Target, thymidylate synthase from Cytophagales (possibly a single domain): MSSPENIKYQLSPRLVASDVAGETVILDYEAGKYFGLEGVGGFVWSLIQKKGPVSLADLCGEVMVEYDVDEGTCMDDLQALMTNLKENGLIEVSS

Starting nanobody, numbered sequentially like the target: QVQLQESGGGLVQAGGSLRLSCTVSGRTSSDYRMGWFRQAAGKGREFVAAMNWGTGSTYHTDSVKGRFTISKDSAKNTMYLQMNSLKPEDTAVYYCAHGEAYGGYFLWYPFDNWGQGTQVTVSS

Structure prediction before any mutation:
């Protein structure tokens, strides 16, 4: 199994995203589909926007600075989010 | 299957007000989001406002903050968009949308169900 910490992610070039006060992101992607993110998910999206391409390990480190979550939970939930975002065309793998 | 029906669109002068309604029927989970989107002629569709149906928490895009207010009447299964201080750039077809929420800390929700839209036209 590939190490997911080494994979880097960046925003899809086709995105049209609304700015969001706080931690909620509403995304306009491909063919009028929309995807909402709240809480830690919104924070992660902002990190990818500002710092992409970025790895899971880097994202998890940033989340743990801001939120009281253990590393195992953070990596598991982050991997599930990134998989879902990738499957929906919102992010892409850069390496 | 969730079904959404918008109403309340129309023609209004700049500075005026309208209230849109979206009636929700059919099966849905207990954890979902409702939203308002709009699309002006020749433009892409854009987010306007959303609501966590259970908690009542609301979110508005910056261009409508202070002018538009999303709300609900749970007894009528109806979401509203109160639009005040309307401007010609608010002219668009307005859609309501519904999305089921997923995930724990990393909560996400795709907006998979849409109404047919209601036209709002703001004259100068």
């Amino acid at each position: 199994m590939s190490s997911p910490e080494n994979i880097k992610y960046q925003l899809s070039p086709r995105l049209v995203a609304s700015d969001v006060a706080g931690e909620t992101v509403i995304l306009d992607y491909e063919a009028g589909k929309y995807f909402g993110l709240e809480g830690v998910g919104g924070f992660v999206w902002s990190l990818i926007q500002k710092k992409g391409p970025v790895s899971l390990a880097d994202l998890c480190g940033e989340v743990m600075v801001e939120y009281d979550v253990d590393e195992g939970t953070c990596m598991d939930d982050l991997q599930a989010l990134m998989t879902n975002l990738k499957e929906n065309g919102l992010i892409e793998v850069s390496s | 299957q969730v079904q959404l029906q918008e109403s309340g669109g129309g023609l209004v002068q700049a500075g005026g007000s309208l209230r849109l309604s979206c009636t929700v029927s059919g099966r849905t989970s207990s954890d979902y989001r409702m939203g308002w989107f709009r699309q002006a002629a020749g433009k892409g569709r854009e987010f306007v406002a959303a609501m966590n149906w259970g908690t009542g928490s609301t979110y508005h895009t910056d261009s409508v903050k202070g002018r538009f207010t999303i709300s609900k009447d749970s007894a009528k299964n109806t979401m509203y968009l109160q639009m005040n201080s309307l401007k010609p750039e608010d002219t668009a077809v307005y859609y309501c949308a519904h999305g089921e929420a997923y995930g724990g800390y990393f909560l996400w929700y795709p907006f998979d169900n849409w109404g047919q839209g209601t036209q709002v036209t703001v004259s100068s």

Every structure and effect described here is a prediction, and none rests on a binding measurement.

## Trial 1: L107N+Y109L

Problem: In the binder's CDR3, Leu107 and Tyr109 both lie against target Glu38. Tyr109 also hydrogen-bonds to it and covers target Ile26 and Gly36. What does L107N+Y109L do?

Solution: The variant ranks far worse and cannot be placed reliably on the target. Losing the ring over this strand surface may matter, but either substitution could be responsible.

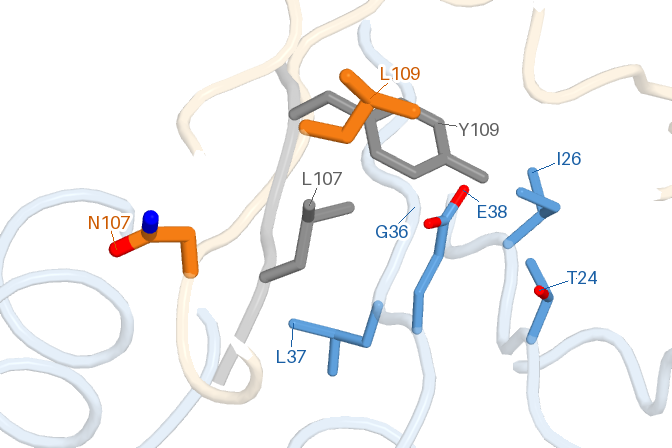
L107N+Y109L near target Ile26, Gly36 and Glu38, with old side chains gray, new ones orange and target residues blue. These views use one predicted model apiece and draw its polar contacts as dashes; some don't hold up in repeat predictions, and the text doesn't count them.

## Trial 2: Y105F+L107W+Y109F

Problem: Binder Tyr105, also in CDR3, touches target Thr73, while Leu107 and Tyr109 meet target Glu38. How does Y105F+L107W+Y109F compare?

Solution: Predicted affinity is about the same, and the parent sequence stays. Phe105 reaches target Val40, Tyr67, Val69 and Asp77. Phe109 adds target Leu37 but loses the hydrogen bond to Glu38, and Trp107 keeps only a backbone bond there. Gains and losses may cancel.

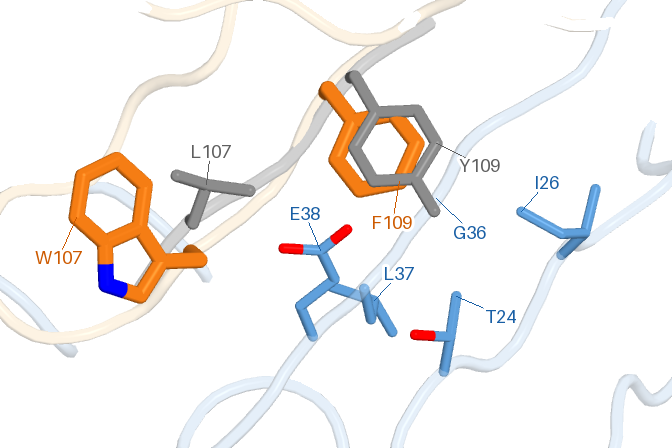
L107W and Y109F beside target Ile26, Gly36, Leu37 and Glu38.

## Trial 3: F106Y+P110T+F111N

Problem: In CDR3, Phe106 sits among target Val40, Val44, Leu78 and Leu81. Pro110 touches target Phe35, and Phe111 rests on target Tyr34. What follows from F106Y+P110T+F111N?

Solution: The modelled interface deteriorates sharply, leaving no dependable pose. Each substitution adds polarity at a largely nonpolar contact, so there are several plausible causes.

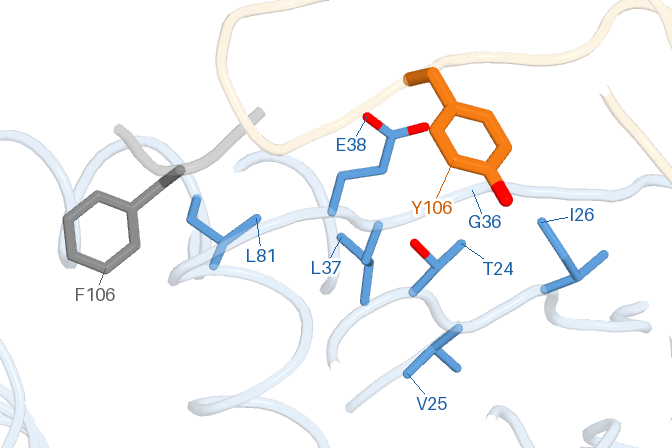
F106Y overlaid on the parent's pose, with target Leu37, Glu38 and Leu81.

## Trial 4: Y59D+Y105F+Y109F

Problem: Binder Tyr59, in CDR2, leans on target Thr24. Tyr105 meets target Thr73, and Tyr109 covers target Ile26, Gly36 and Glu38. How does Y59D+Y105F+Y109F fare?

Solution: Predicted affinity rises, and this becomes the parent sequence. Asp59 hydrogen-bonds to target Thr24 and the backbone of Glu23 and Thr24, suggesting that a short carboxylate suits this loop edge. Phe105 finds the nonpolar target patch of Val40, Tyr67 and Val69, and Phe109 keeps the backbone bond to Gly36. Trial 2 hints that Asp59 matters, but it also changed position 107, so the credit remains shared.

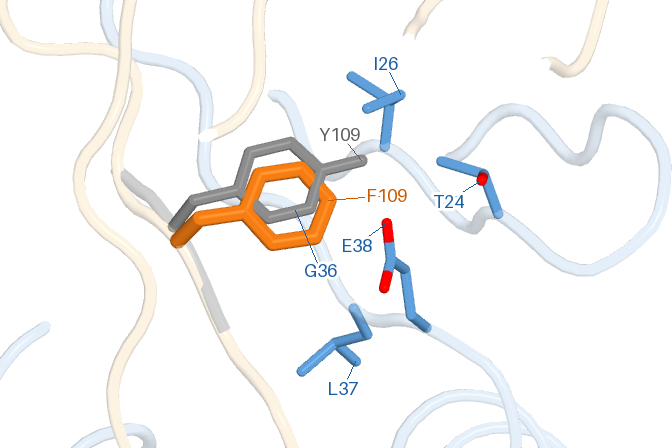
Y109F with target Ile26, Gly36, Leu37 and Glu38.

## Trial 5: R33N+G103N+F109M

Problem: Binder Arg33, in CDR1, forms a salt bridge with target Glu38. In CDR3, Gly103 grazes target Asp77, and Phe109 covers target Gly36 to Glu38. What is the effect of R33N+G103N+F109M?

Solution: This is a much poorer predicted binder, with no trustworthy placement. Asparagine cannot form the salt bridge and methionine lacks a flat ring, though neither loss is tested alone.

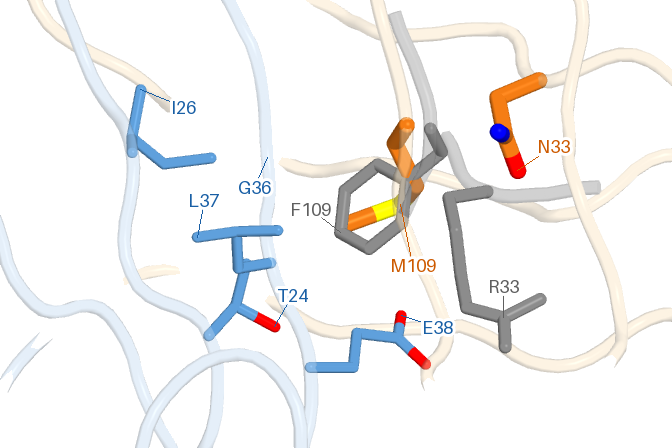
R33N and F109M near target Ile26, Gly36 and Glu38.

## Trial 6: F109R

Problem: Binder Phe109 lies across target Gly36, Leu37 and the acidic Glu38. What happens with F109R alone?

Solution: Predicted affinity falls steeply, and the binding mode becomes uncertain. Arginine might seem a natural partner for Glu38, but binder Arg33 already fills that role. The site probably favors a ring lying over the exposed backbone at Gly36.

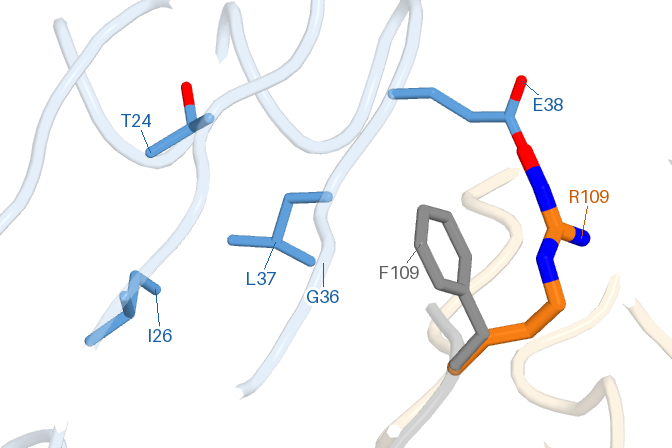
F109R with target Gly36, Leu37 and Glu38.

## Trial 7: D59E+G104P+F111R

Problem: Binder Asp59 hydrogen-bonds to target Glu23 and Thr24. Gly104, in CDR3, brushes target Asp77, and Phe111 pairs with target Tyr34. Where does D59E+G104P+F111R rank?

Solution: It ranks far worse, and no convincing complex emerges. Glutamate may overreach the loop edge, proline may distort CDR3, or arginine may suit Tyr34 poorly.

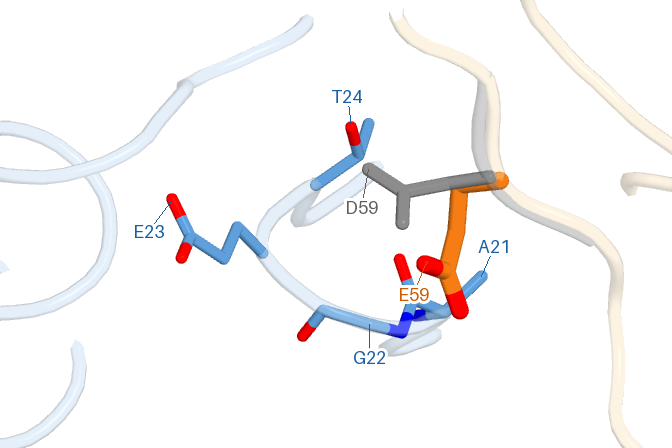
D59E overlaid on the parent's pose, with target Ala21 to Thr24.

## Trial 8: F105W+W108L+F109H

Problem: Binder Phe105 contacts target Val40, Tyr67 and Val69. Trp108 spans target Phe35, Ala80, Leu81 and Asn84, and Phe109 covers target Gly36. What does F105W+W108L+F109H bring?

Solution: Predicted affinity is much lower, with the pose unresolved. Leucine probably cannot span the strand and helix as tryptophan does, but the larger ring at 105 or the polar one at 109 could also contribute.

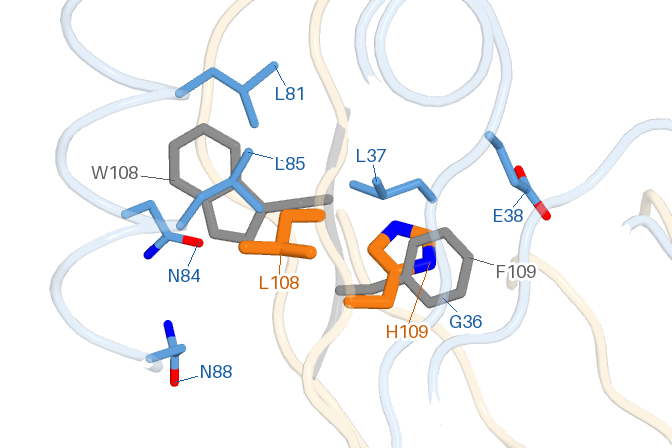
W108L and F109H near target Gly36, Glu38, Leu81 and Asn84.

## Trial 9: N52K+D59N+F111T

Problem: In CDR2, Asn52 lightly contacts target Glu38, and Asp59 holds the target's loop edge at Thr24. Phe111 lies against target Tyr34. How does the interface respond to N52K+D59N+F111T?

Solution: The modelled interface deteriorates greatly, and the binder's position is unclear. Asn59 would accept backbone hydrogen bonds less well than aspartate, and Thr111 offers no ring. Lysine's part is unknown.

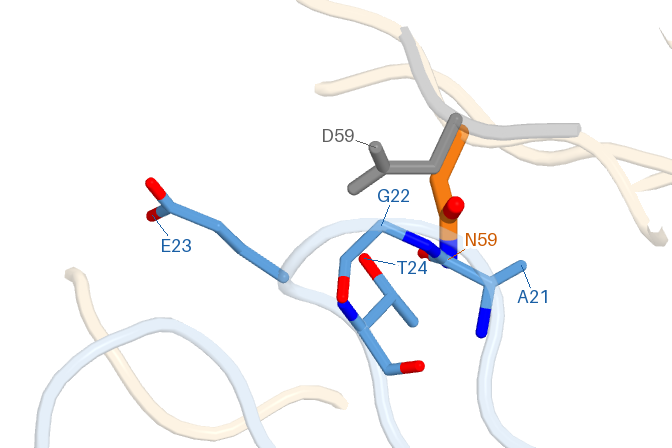
D59N overlaid on the parent's pose, with target Ala21 to Thr24.

## Trial 10: F106V+L107S

Problem: Binder Phe106 reaches deep among the target's helices, touching Val44, Val63, Leu78 and Leu81. Leu107 makes a backbone hydrogen bond with target Glu38. What comes of F106V+L107S?

Solution: The variant is a better predicted binder and becomes the parent sequence. Val106 sits against target Val40, Asp77 and Leu81, and its backbone bonds to Asp77. Ser107 makes only glancing contact, while binder Asn52 gains a hydrogen bond to Glu38 and Phe105 reaches target Val63. Smaller side chains may let the loop settle more comfortably, though their separate effects are unknown.

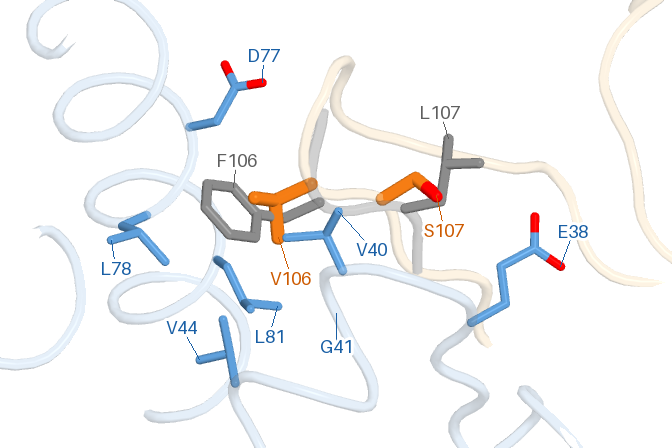
F106V+L107S with target Glu38, Val40, Asp77 and Leu81.

## Trial 11: P110V

Problem: Binder Pro110 now only skims target Tyr34, Phe35 and Gly36. Does P110V make a difference?

Solution: Predicted affinity is higher, and Val110 joins the parent sequence. Its own contacts remain faint and do not explain the gain. Elsewhere, binder Phe47 reaches target Asp19, Phe109 regains target Ile26, and Trp114 bonds to the backbone of target Gly32, while some contacts with Tyr34 and Leu37 go. Removing proline's constraint may let CDR3 align better with the strand.

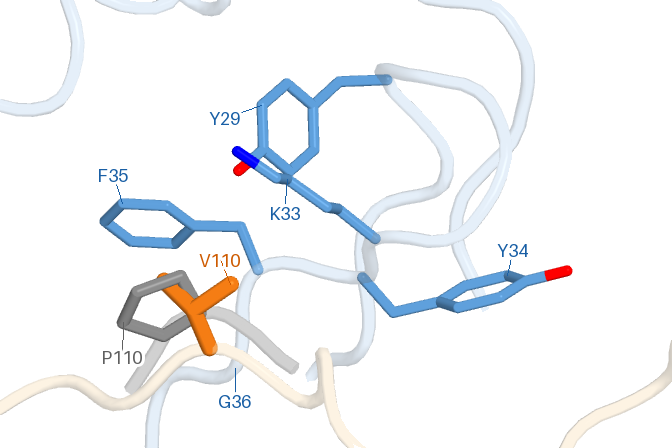
P110V with target Tyr29, Lys33, Tyr34 and Phe35.

## Trial 12: F105L+F109G

Problem: Binder Phe105 touches target Val40, Val63, Tyr67 and Val69, and Phe109 covers target Ile26, Gly36 and Glu38. What results from F105L+F109G?

Solution: The design ranks far worse. Leu105 loses Val63 and Tyr67, and Gly109 keeps only its backbone bond to Gly36. Backbone pairing apparently cannot make up for the lost ring surfaces.

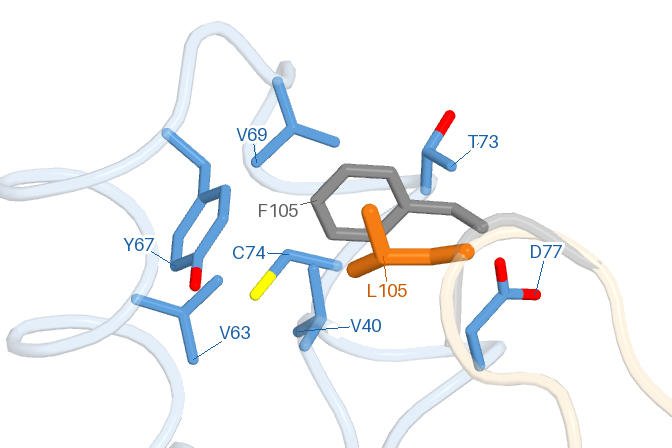
F105L with target Val40, Val63, Tyr67, Val69 and Asp77.

## Trial 13: S107V+W108K+F109W

Problem: Binder Ser107 grazes target Glu38, Trp108 rests on target Phe35 and Leu81, and Phe109 covers target Gly36. How does S107V+W108K+F109W perform?

Solution: Predicted affinity drops a long way, and no reliable arrangement is found. Lysine brings charge to a mostly nonpolar site and tryptophan may crowd the strand, but the cause is not isolated.

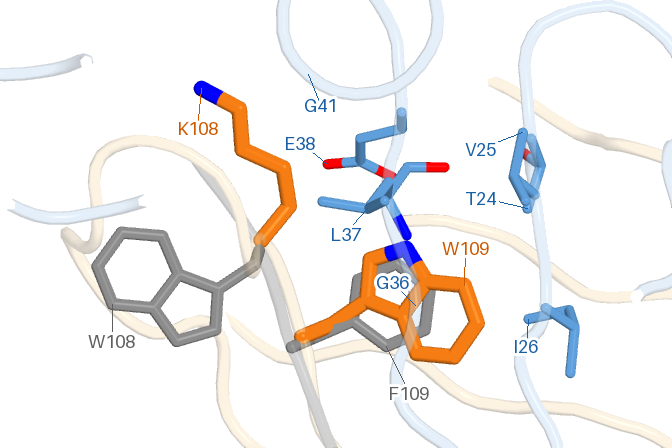
W108K and F109W overlaid on the parent's pose, with target Ile26, Gly36 and Glu38.

## Trial 14: F105L+F109Y

Problem: Binder Phe105 still occupies the target patch around Val63 and Tyr67, and Phe109 spans target Ile26 to Glu38 across the strands. What about F105L+F109Y?

Solution: This is a poorer predicted binder than the parent sequence. Leu105 again loses Val63 and Tyr67, and Tyr109 keeps Gly36 but leaves Ile26 and Glu38. The setback is smaller than in trial 12, which differs only by glycine at 109, supporting a ring at that position.

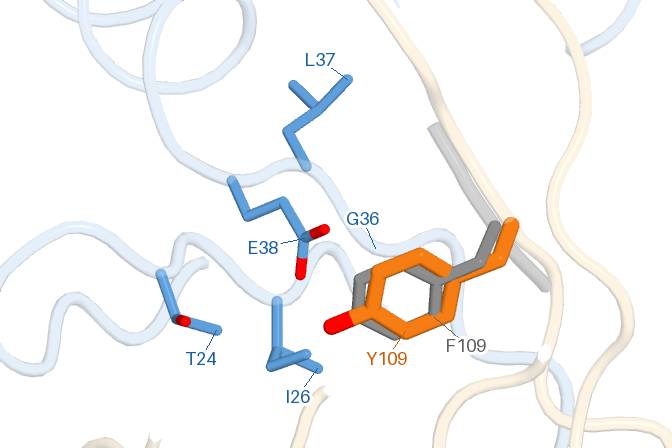
F109Y with target Ile26, Gly36 and Glu38.

## Trial 15: G104I+V106L+F109R

Problem: Binder Gly104 brushes target Asp77, Val106 meets target Val40, Asp77 and Leu81, and Phe109 lies over target Gly36. What is the outcome of G104I+V106L+F109R?

Solution: The modelled interface deteriorates severely, with no credible pose. F109R did the same alone in trial 6, so little can be concluded about the other substitutions.

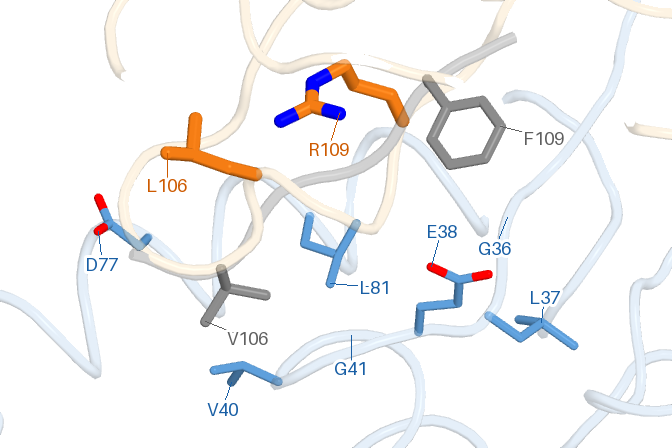
V106L and F109R near target Gly36, Glu38, Val40 and Leu81.

## Trial 16: S29F+D112G

Problem: Binder Ser29, in CDR1, has no consistent target contact, and Asp112, in CDR3, touches target Lys33. What does S29F+D112G change?

Solution: The variant ranks about level with the parent sequence, which is retained. Phe29 also stays off the target. Gly112 only skims target Gly32 and Lys33, while binder Val110 picks up Lys33. Both substituted positions appear peripheral.

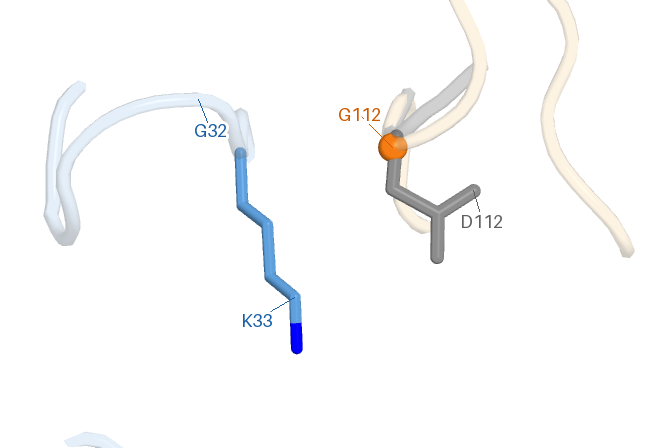
D112G with target Gly32 and Lys33.

## What the predictions favor

The best design comes from trial 11 and carries Y59D+Y105F+F106V+L107S+Y109F+P110V. It ranks far better than the start, and its interface is modelled with confidence.

Final sequence: QVQLQESGGGLVQAGGSLRLSCTVSGRTSSDYRMGWFRQAAGKGREFVAAMNWGTGSTDHTDSVKGRFTISKDSAKNTMYLQMNSLKPEDTAVYYCAHGEAYGGFVSWFVFDNWGQGTQVTVSS

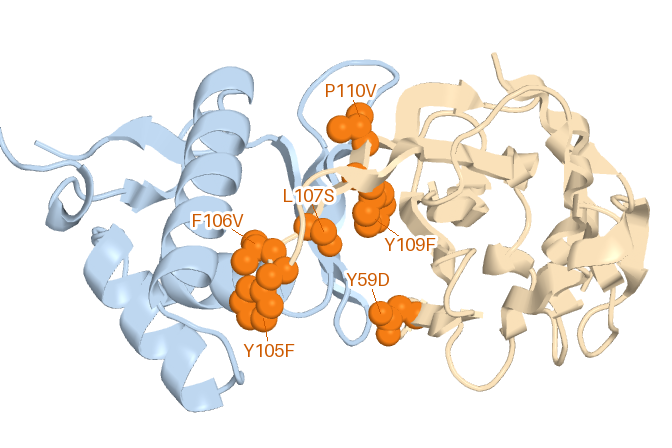
The final complex, with the target pale blue, the binder pale orange and side chains that differ from the start as orange spheres.

Along the target's strand, the predictions favor a CDR3 that pairs backbone to backbone, through binder Phe109 with target Gly36 and Phe111 with target Tyr34. Position 109 is best served by a six-membered aromatic ring, and valine is preferred to proline at 110. Framework residues Phe37, Arg45, Phe47 and Trp114 add cover around target Ile26 and Tyr34.

Toward the target's helices, the favored binder has phenylalanine at 105, a compact valine at 106 paired with serine at 107, and tryptophan at 108 bridging target Phe35 and Leu81. Its polar anchors are Arg33, facing target Glu38, and Asp59, at target Glu23 and Thr24.

The clearest things to avoid are arginine and glycine at 109. Replacing binder Arg33, Asp59, Phe105, Trp108 or Phe111 also looks risky, although that evidence comes only from combined substitutions.